# Fitting a nanobody to the strands and loops of CsgH

A protein surface that mixes nonpolar side chains with polar and charged ones poses a double problem: a binder must cover the former while giving the latter either a partner or access to water. Such a surface was presented here by CsgH, a curli-like amyloid fiber formation chaperone from Noviherbaspirillum. All structures and outcomes described here were computed rather than measured.

Target sequence: MTMTPDADLQVWLDTHANQGQMRIIPYVKSMKDVLLEFRMQVVQQGRGGSSRVSQQGQVHVPAAQAMPLAQVKVGMTDRESCSVELSLRKDGVDAGVYRFDCQEPGRTH

Starting nanobody (VHH): QVQLQESGGGLVQPGGSLRLSCAASGRLTMNGDASWFRQAPGKEREFVAVANLSANLLFYADSVQGRFTVSRDDAKNTVYLQMNSLKPEDTAVYYCAIIAMIEAVHFSYYWGQGTQVTVSA

Predicted starting complex, target first:
Amino acid sequence: MTMTPDADLQVWLDTHANQGQMRIIPYVKSMKDVLLEFRMQVVQQGRGGSSRVSQQGQVHVPAAQAMPLAQVKVGMTDRESCSVELSLRKDGVDAGVYRFDCQEPGRTH
Amino acid sequence: QVQLQESGGGLVQPGGSLRLSCAASGRLTMNGDASWFRQAPGKEREFVAVANLSANLLFYADSVQGRFTVSRDDAKNTVYLQMNSLKPEDTAVYYCAIIAMIEAVHFSYYWGQGTQVTVSA
């Protein structure tokens, strides 16, 4: 199925819906201990227009462990689309851009 | 010898509380994320909580949100996990993992040996 831009990284998105809100959590699993820098953007579109929420930071990821990078909470009311773009740098080097559909709750790769 | 020293595990009834501690010793200087993981029998080790130093944020697994609190005391090189409203599904070996410098220019992840938490009806 999928190849990631960085062969040492496995990246996915977990989303959980509750009472019209969605928590969006990107996870990574790395073959090695790494420092990841991330930039995350959530873009939603609907009848009332569009919205963009962004967050950035750094996470030290232990080898072989699934590790969350961030948590963003967004409203689900009246949206027609939801997408996430996650840009990663690994030990200071570009490690890819990952895009996900977040319209439906669950795990997305 | 560089070690993480875990304590606070034990047997507790549902609804009870425990406080886990994980202290770094030796030449370690904690300067990064401090986190807790757990592994129940027959399952993969899973993330529980992290005190993310760079984002100054605390994250929790969905299954423990609102019941567990992670904290750290950098002066004591110690990370804590306060566990409230414990349930049988919280039964697991709990592992601490921290970023620590061994020498002035290097850092590594260090793992504790694990401490058993058993929640029985």

Residues are numbered sequentially along each chain, not by an antibody scheme, and every substitution was made in the binder.

In the starting model, binder D33 and Y109 hydrogen-bonded to the backbone of target H60, on a strand. Binder F47, V50 and F59 covered the target loop from M67 to Q71, and binder D62 formed a salt bridge with target R23.

## Design 1: Y109H

Against the starting design, Y109H was predicted to leave binding about unchanged. In CDR3, tyrosine had rested against target D33, H60, V61 and P62. Histidine kept these neighbors but hydrogen-bonded to target D33 instead of the H60 backbone, apparently an even exchange.

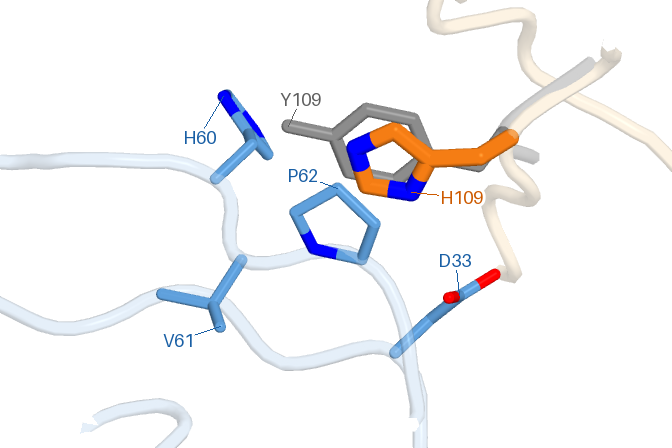
Y109H beside target D33, H60, V61 and P62, with the old side chain gray, the new one orange and target residues blue. These views use one predicted model apiece and draw its polar contacts as dashes; the text counts only contacts that most of the models share.

## Design 2: S54R

If tested, S54R would be expected to fall behind the starting design. The small CDR2 serine had hydrogen-bonded to the backbone of target Q58, and with arginine no reliable pose emerged. A long, charged side chain may not fit so close to the strand.

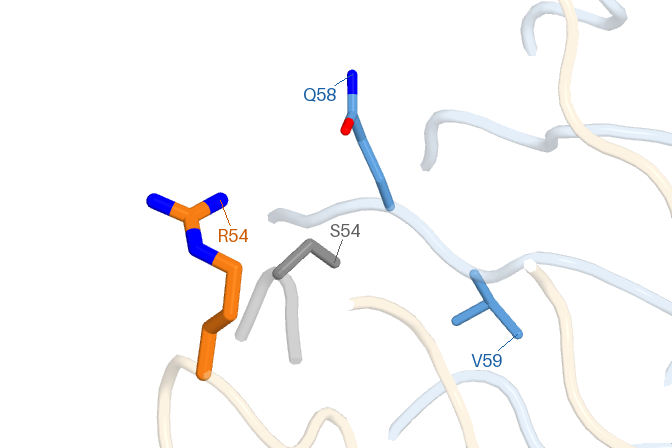
S54R laid onto the earlier pose, near target Q58 and V59.

## Design 3: F59P

With F59P, predicted binding suffered greatly. The CDR2 phenylalanine had covered target L69, A70 and Q71, whereas the proline variant could not be placed with confidence. Proline lacks a backbone NH and may have distorted the binder's own strand.

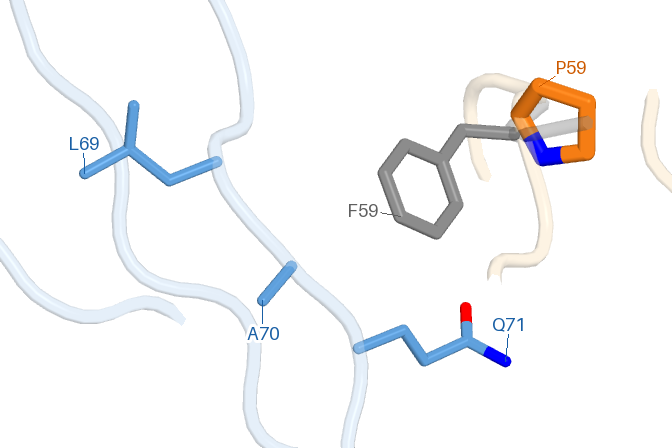
F59P laid onto the earlier pose, near target L69, A70 and Q71.

## Design 4: S35R

S35R was predicted to make a far poorer binder than the starting design. The CDR1 serine had only grazed target M67, and arginine left the pose uncertain. There was probably little room for a bulky charge beside that nonpolar residue.

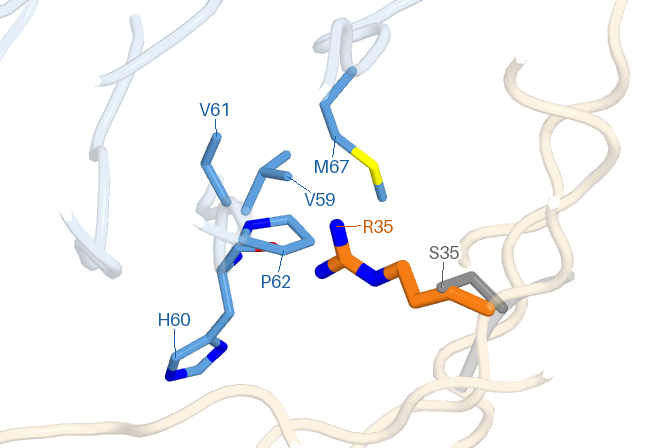
S35R laid onto the earlier pose, near target V59 to P62 and M67.

## Design 5: N52F

In a test, N52F should come out ahead of the starting design. The CDR2 asparagine had scarcely reached target Q58 and V59, but phenylalanine settled against V59, plausibly shielding it from water. Binder Q65 also gained a hydrogen bond to target R23. This became the best design so far.

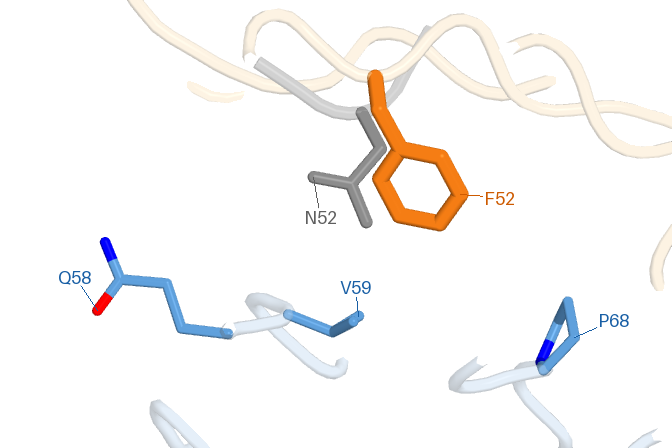
N52F beside target Q58, V59 and P68.

## Design 6: M101R, V105G and Y109V

Predicted binding was essentially unaffected by M101R, V105G and Y109V together. Positions 101 and 105 had no lasting target contact before or after. Valine at 109 met target D33 and P62, where tyrosine had met H60, V61 and P62. Elsewhere, binder D33 bonded to the target H60 backbone and binder F37 reached target M67, but binder Q65 lost its bond to target R23. Gains and losses may have canceled, and the set was not kept.

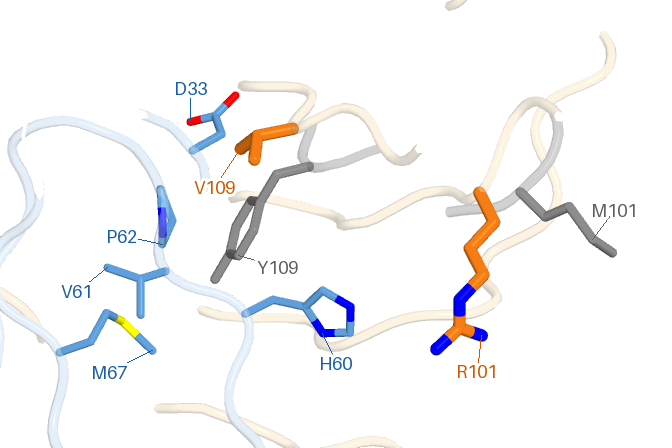
Y109V and M101R, with target D33, H60, V61, P62 and M67.

## Design 7: F59V

Against the best design so far, F59V was predicted to give a far better binder. Phenylalanine had lain across target P68, A70 and Q71; valine fitted against P68 and the strand residue I25. A compact, branched side chain seemed to suit this nonpolar patch better than a broad ring. F59V was carried forward with N52F.

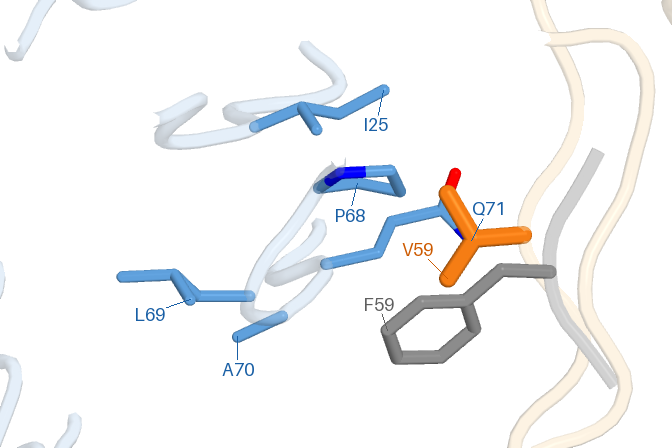
F59V beside target I25 and P68 to Q71.

## Design 8: V59A

V59A would be expected to test behind the best design so far. Alanine still touched target P68 but no longer reached I25, and a new hydrogen bond from binder Q65 to target Q71 evidently did not compensate. A lone methyl group was probably too small, so valine stayed.

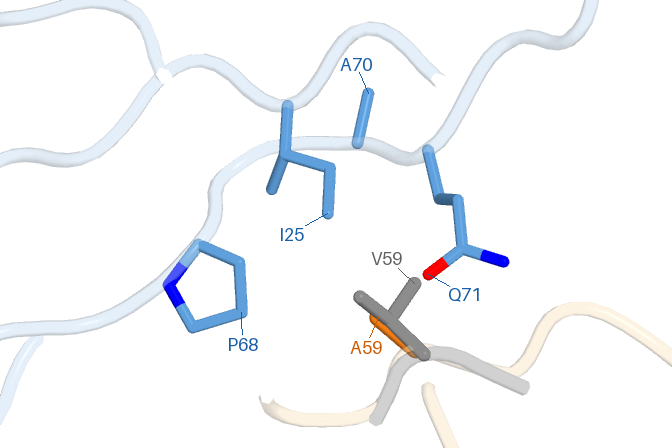
V59A beside target I25, P68, A70 and Q71.

## Design 9: D33P, F52L and L57I

Under D33P, F52L and L57I, modelled binding suffered severely. Binder F52 had by now been covering target V59, M67 and L69, while binder D33 brushed target H60 and binder L57 brushed target Q55 and Q71. The variant had no dependable pose, and no single substitution could be blamed.

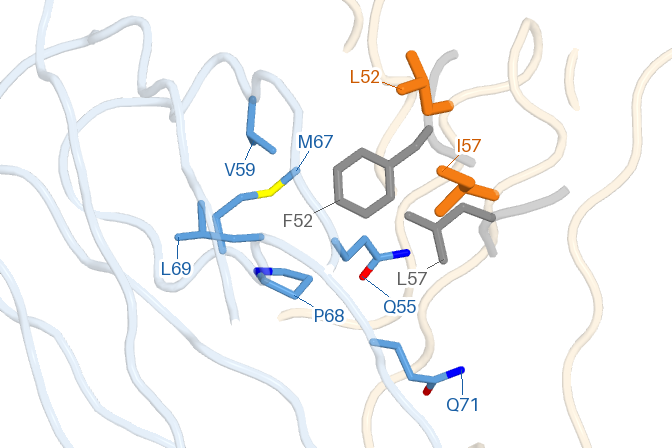
F52L and L57I laid onto the earlier pose, near target Q55, V59, M67 to L69 and Q71.

## Design 10: G32S, D33N and V59F

G32S, D33N and V59F were predicted to leave a far poorer binder, and no convincing complex was found. The CDR1 residues G32 and D33 had made little or no target contact. Restoring phenylalanine undid the valine that had fitted target I25 and P68, which probably contributed, although the CDR1 changes may also have mattered.

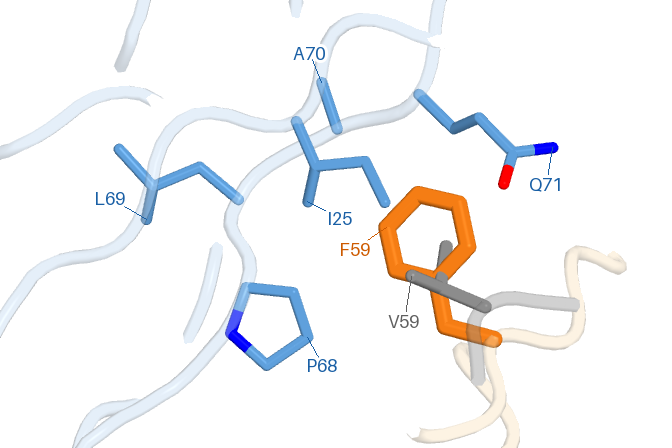
V59F beside target I25 and P68 to Q71.

## Design 11: S108K

If tested, S108K should come out level with the best design so far. Neither serine nor lysine held a target contact from this CDR3 position. Binder F52 gained contact with target P68, and binder F107 with target D33, without evident benefit. Serine was retained.

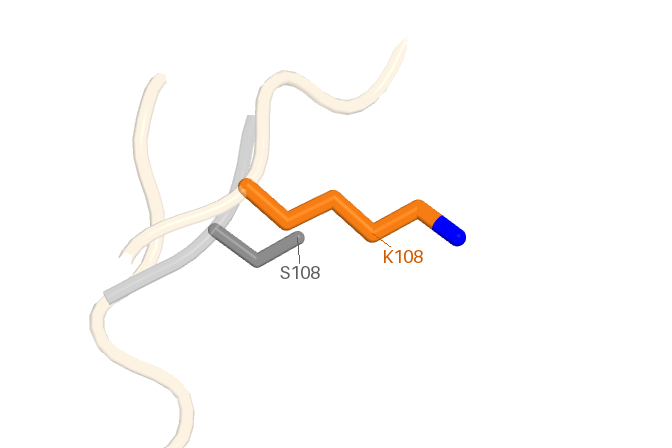
S108K, with no target residue close enough to be drawn.

## Design 12: D33N, F52L and Y109M

With D33N, F52L and Y109M, computed binding deteriorated sharply, and the pose was unresolved. The set replaced the ring covering target V59, M67 and L69, the tyrosine lying along target H60 to P62, and the aspartate near target H60. Their separate effects could not be distinguished.

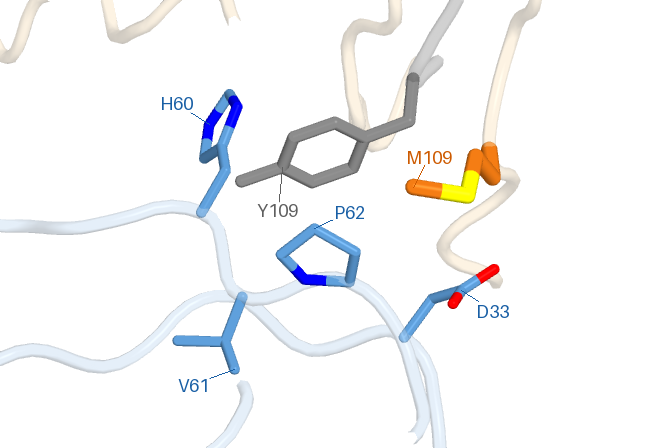
Y109M beside target D33, H60, V61 and P62.

## Design 13: L57S, F107A and Y109I

Against the best design so far, L57S, F107A and Y109I were predicted to yield a better binder. Isoleucine at 109 gave up tyrosine's backbone hydrogen bond and nestled against target D33, H60 and P62. Alanine at 107 lightly touched target H60, where phenylalanine had no longer held a contact, and serine at 57 lost leucine's faint contacts with target Q55 and Q71. Binder F37 also reached target P62. Smaller side chains may have allowed closer seating, but none could be credited alone. All three were carried forward.

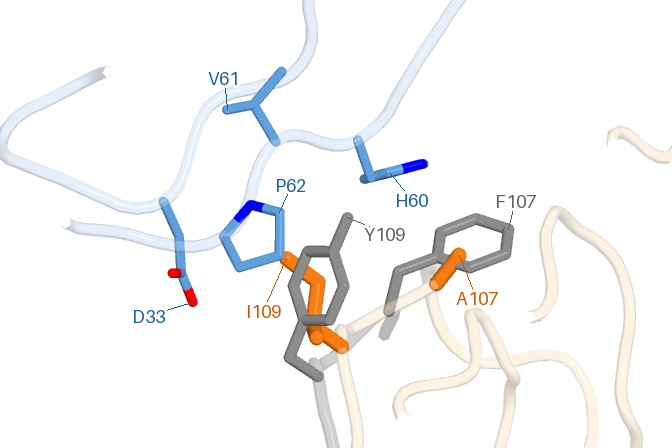
Y109I and F107A beside target D33, H60, V61 and P62.

## Design 14: D33N, L58T and I99P

A design bearing D33N, L58T and I99P would be expected to trail the best so far by a wide margin. The binder adopted a different pose. Residue 33 left target Q58 to H60 and bonded to the backbone of target L9, residue 99 moved from target H60 to P5, and residue 58 lost its slight contact with target Q71. These new contacts seemed a poor replacement for the original site.

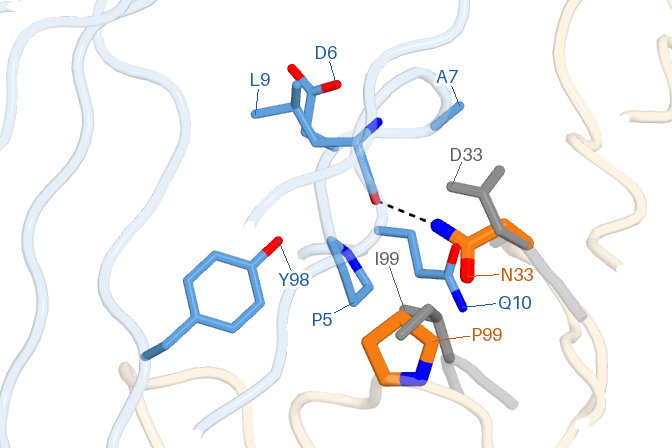
D33N and I99P, with the old binder laid onto the new pose, near target P5, D6, A7, L9, Q10 and Y98.

## Design 15: D33N, S57K and I99P

Predicted binding fell steeply with D33N, S57K and I99P, and no pose could be trusted. Binder S57 had been clear of the target, whereas binder D33 and I99 had both adjoined target H60. Disturbing both neighbors of that histidine was a possible cause.

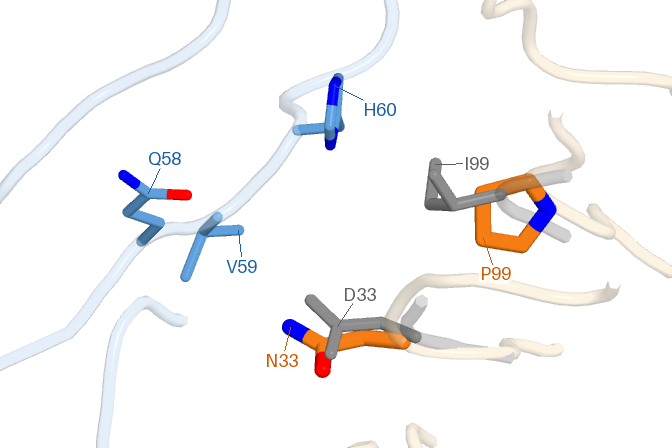
D33N and I99P laid onto the earlier pose, near target Q58, V59 and H60.

## Design 16: D33N

D33N alone was predicted to make a far poorer binder. Aspartate had only skimmed target Q58 to H60; asparagine bonded to the target L9 backbone in a shifted pose. Binder F37, V59 and Q65 lost target P62, Q71 and R23, respectively. With the surrounding sequence unchanged, aspartate seemed to help fix the pose, although its faint contacts did not explain how.

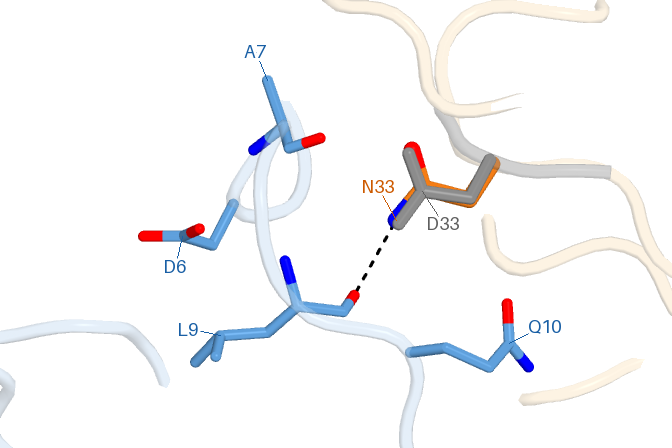
D33N, with the old binder laid onto the new pose, near target D6, A7, L9 and Q10.

## Design 17: D33N, I102R and V105Y

In a test, D33N with I102R and V105Y should land far behind the best design so far. None of the new side chains held a target contact. The pose shifted, separating binder V59, D62 and Q65 from target Q71, H16 and R23, respectively, much as might be expected from D33N alone.

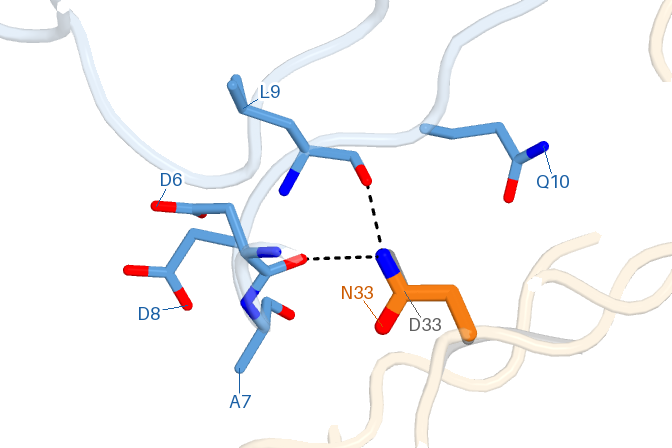
D33N, with the old binder laid onto the new pose, near target D6 to Q10.

## Design 18: D33A

With D33A, modelled binding suffered heavily. Alanine lay against target V59 and made a backbone-to-backbone hydrogen bond with target Q58, closer contacts than aspartate had made. The pose shifted, however: binder F37 and R45 lost target Q65, and binder E44 lost its salt bridge with target K29. The local gain was apparently outweighed by framework losses.

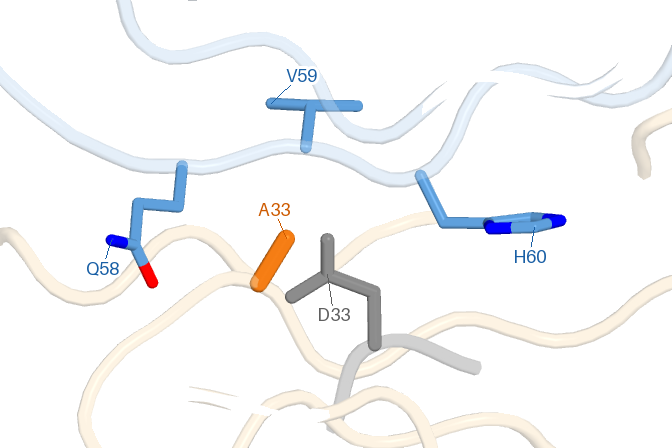
D33A beside target Q58, V59 and H60.

## Design 19: N31S, D33N and V105Y

N31S, D33N and V105Y together were predicted to leave binding about unchanged. This time asparagine at 33 rested against target H60 and bonded to its backbone, while binder Q65 lost its bond to target R23. Positions 31 and 105 stayed clear of the target. The aspartate's charge was therefore not indispensable. N31S may have helped CDR1 accommodate asparagine, but it was never tried alone, and the set was not kept.

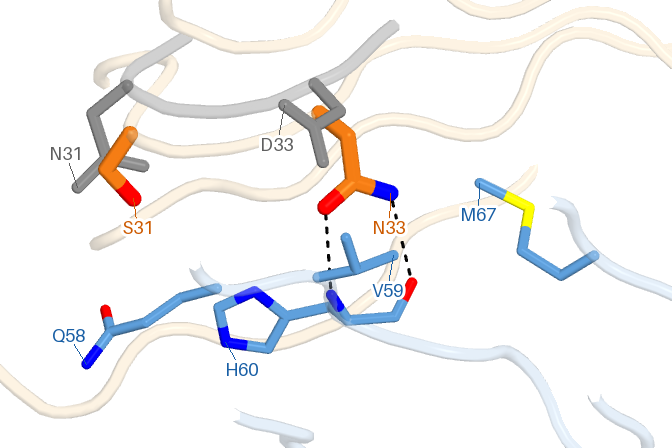
D33N and N31S, with target Q58, V59, H60 and M67.

## The resulting design and what the target wants

The best design overall was design 13, which carried N52F, L57S, F59V, F107A and Y109I. It was predicted to bind far better than the start, with a confidently modelled interface.

Final sequence: QVQLQESGGGLVQPGGSLRLSCAASGRLTMNGDASWFRQAPGKEREFVAVAFLSANSLVYADSVQGRFTVSRDDAKNTVYLQMNSLKPEDTAVYYCAIIAMIEAVHASIYWGQGTQVTVSA

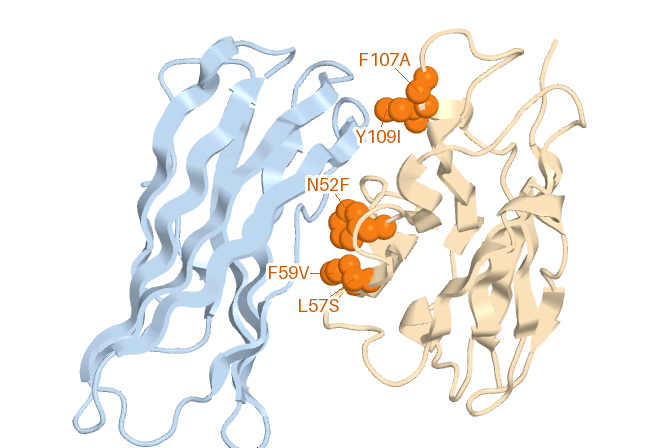
The final complex, with the target pale blue, the binder pale orange and side chains that differ from the start as orange spheres.

The predictions favored nonpolar side chains sized to each patch: an aromatic ring at binder position 52 against target V59 and L69, and valine at 59 against target I25 and P68, where phenylalanine seemed too large and alanine too small. Binder I99 and I109 covered target H60, although position 109 accepted several side chains and did not need tyrosine's hydrogen bond.

The rest of the modelled interface rested on residues that were never varied. Binder F37 and W111 covered target P62 and Q65, binder F47 and V50 met target P68 and M67, and binder E44 and D62 formed salt bridges with target K29 and R23.

The predictions argued against arginine at binder positions 35 and 54 and proline at 59, and they gave no reward for changing the noncontacting position 108. They also favored keeping aspartate at binder position 33, whose replacement usually disrupted the pose and was tolerated only in combination with N31S and V105Y.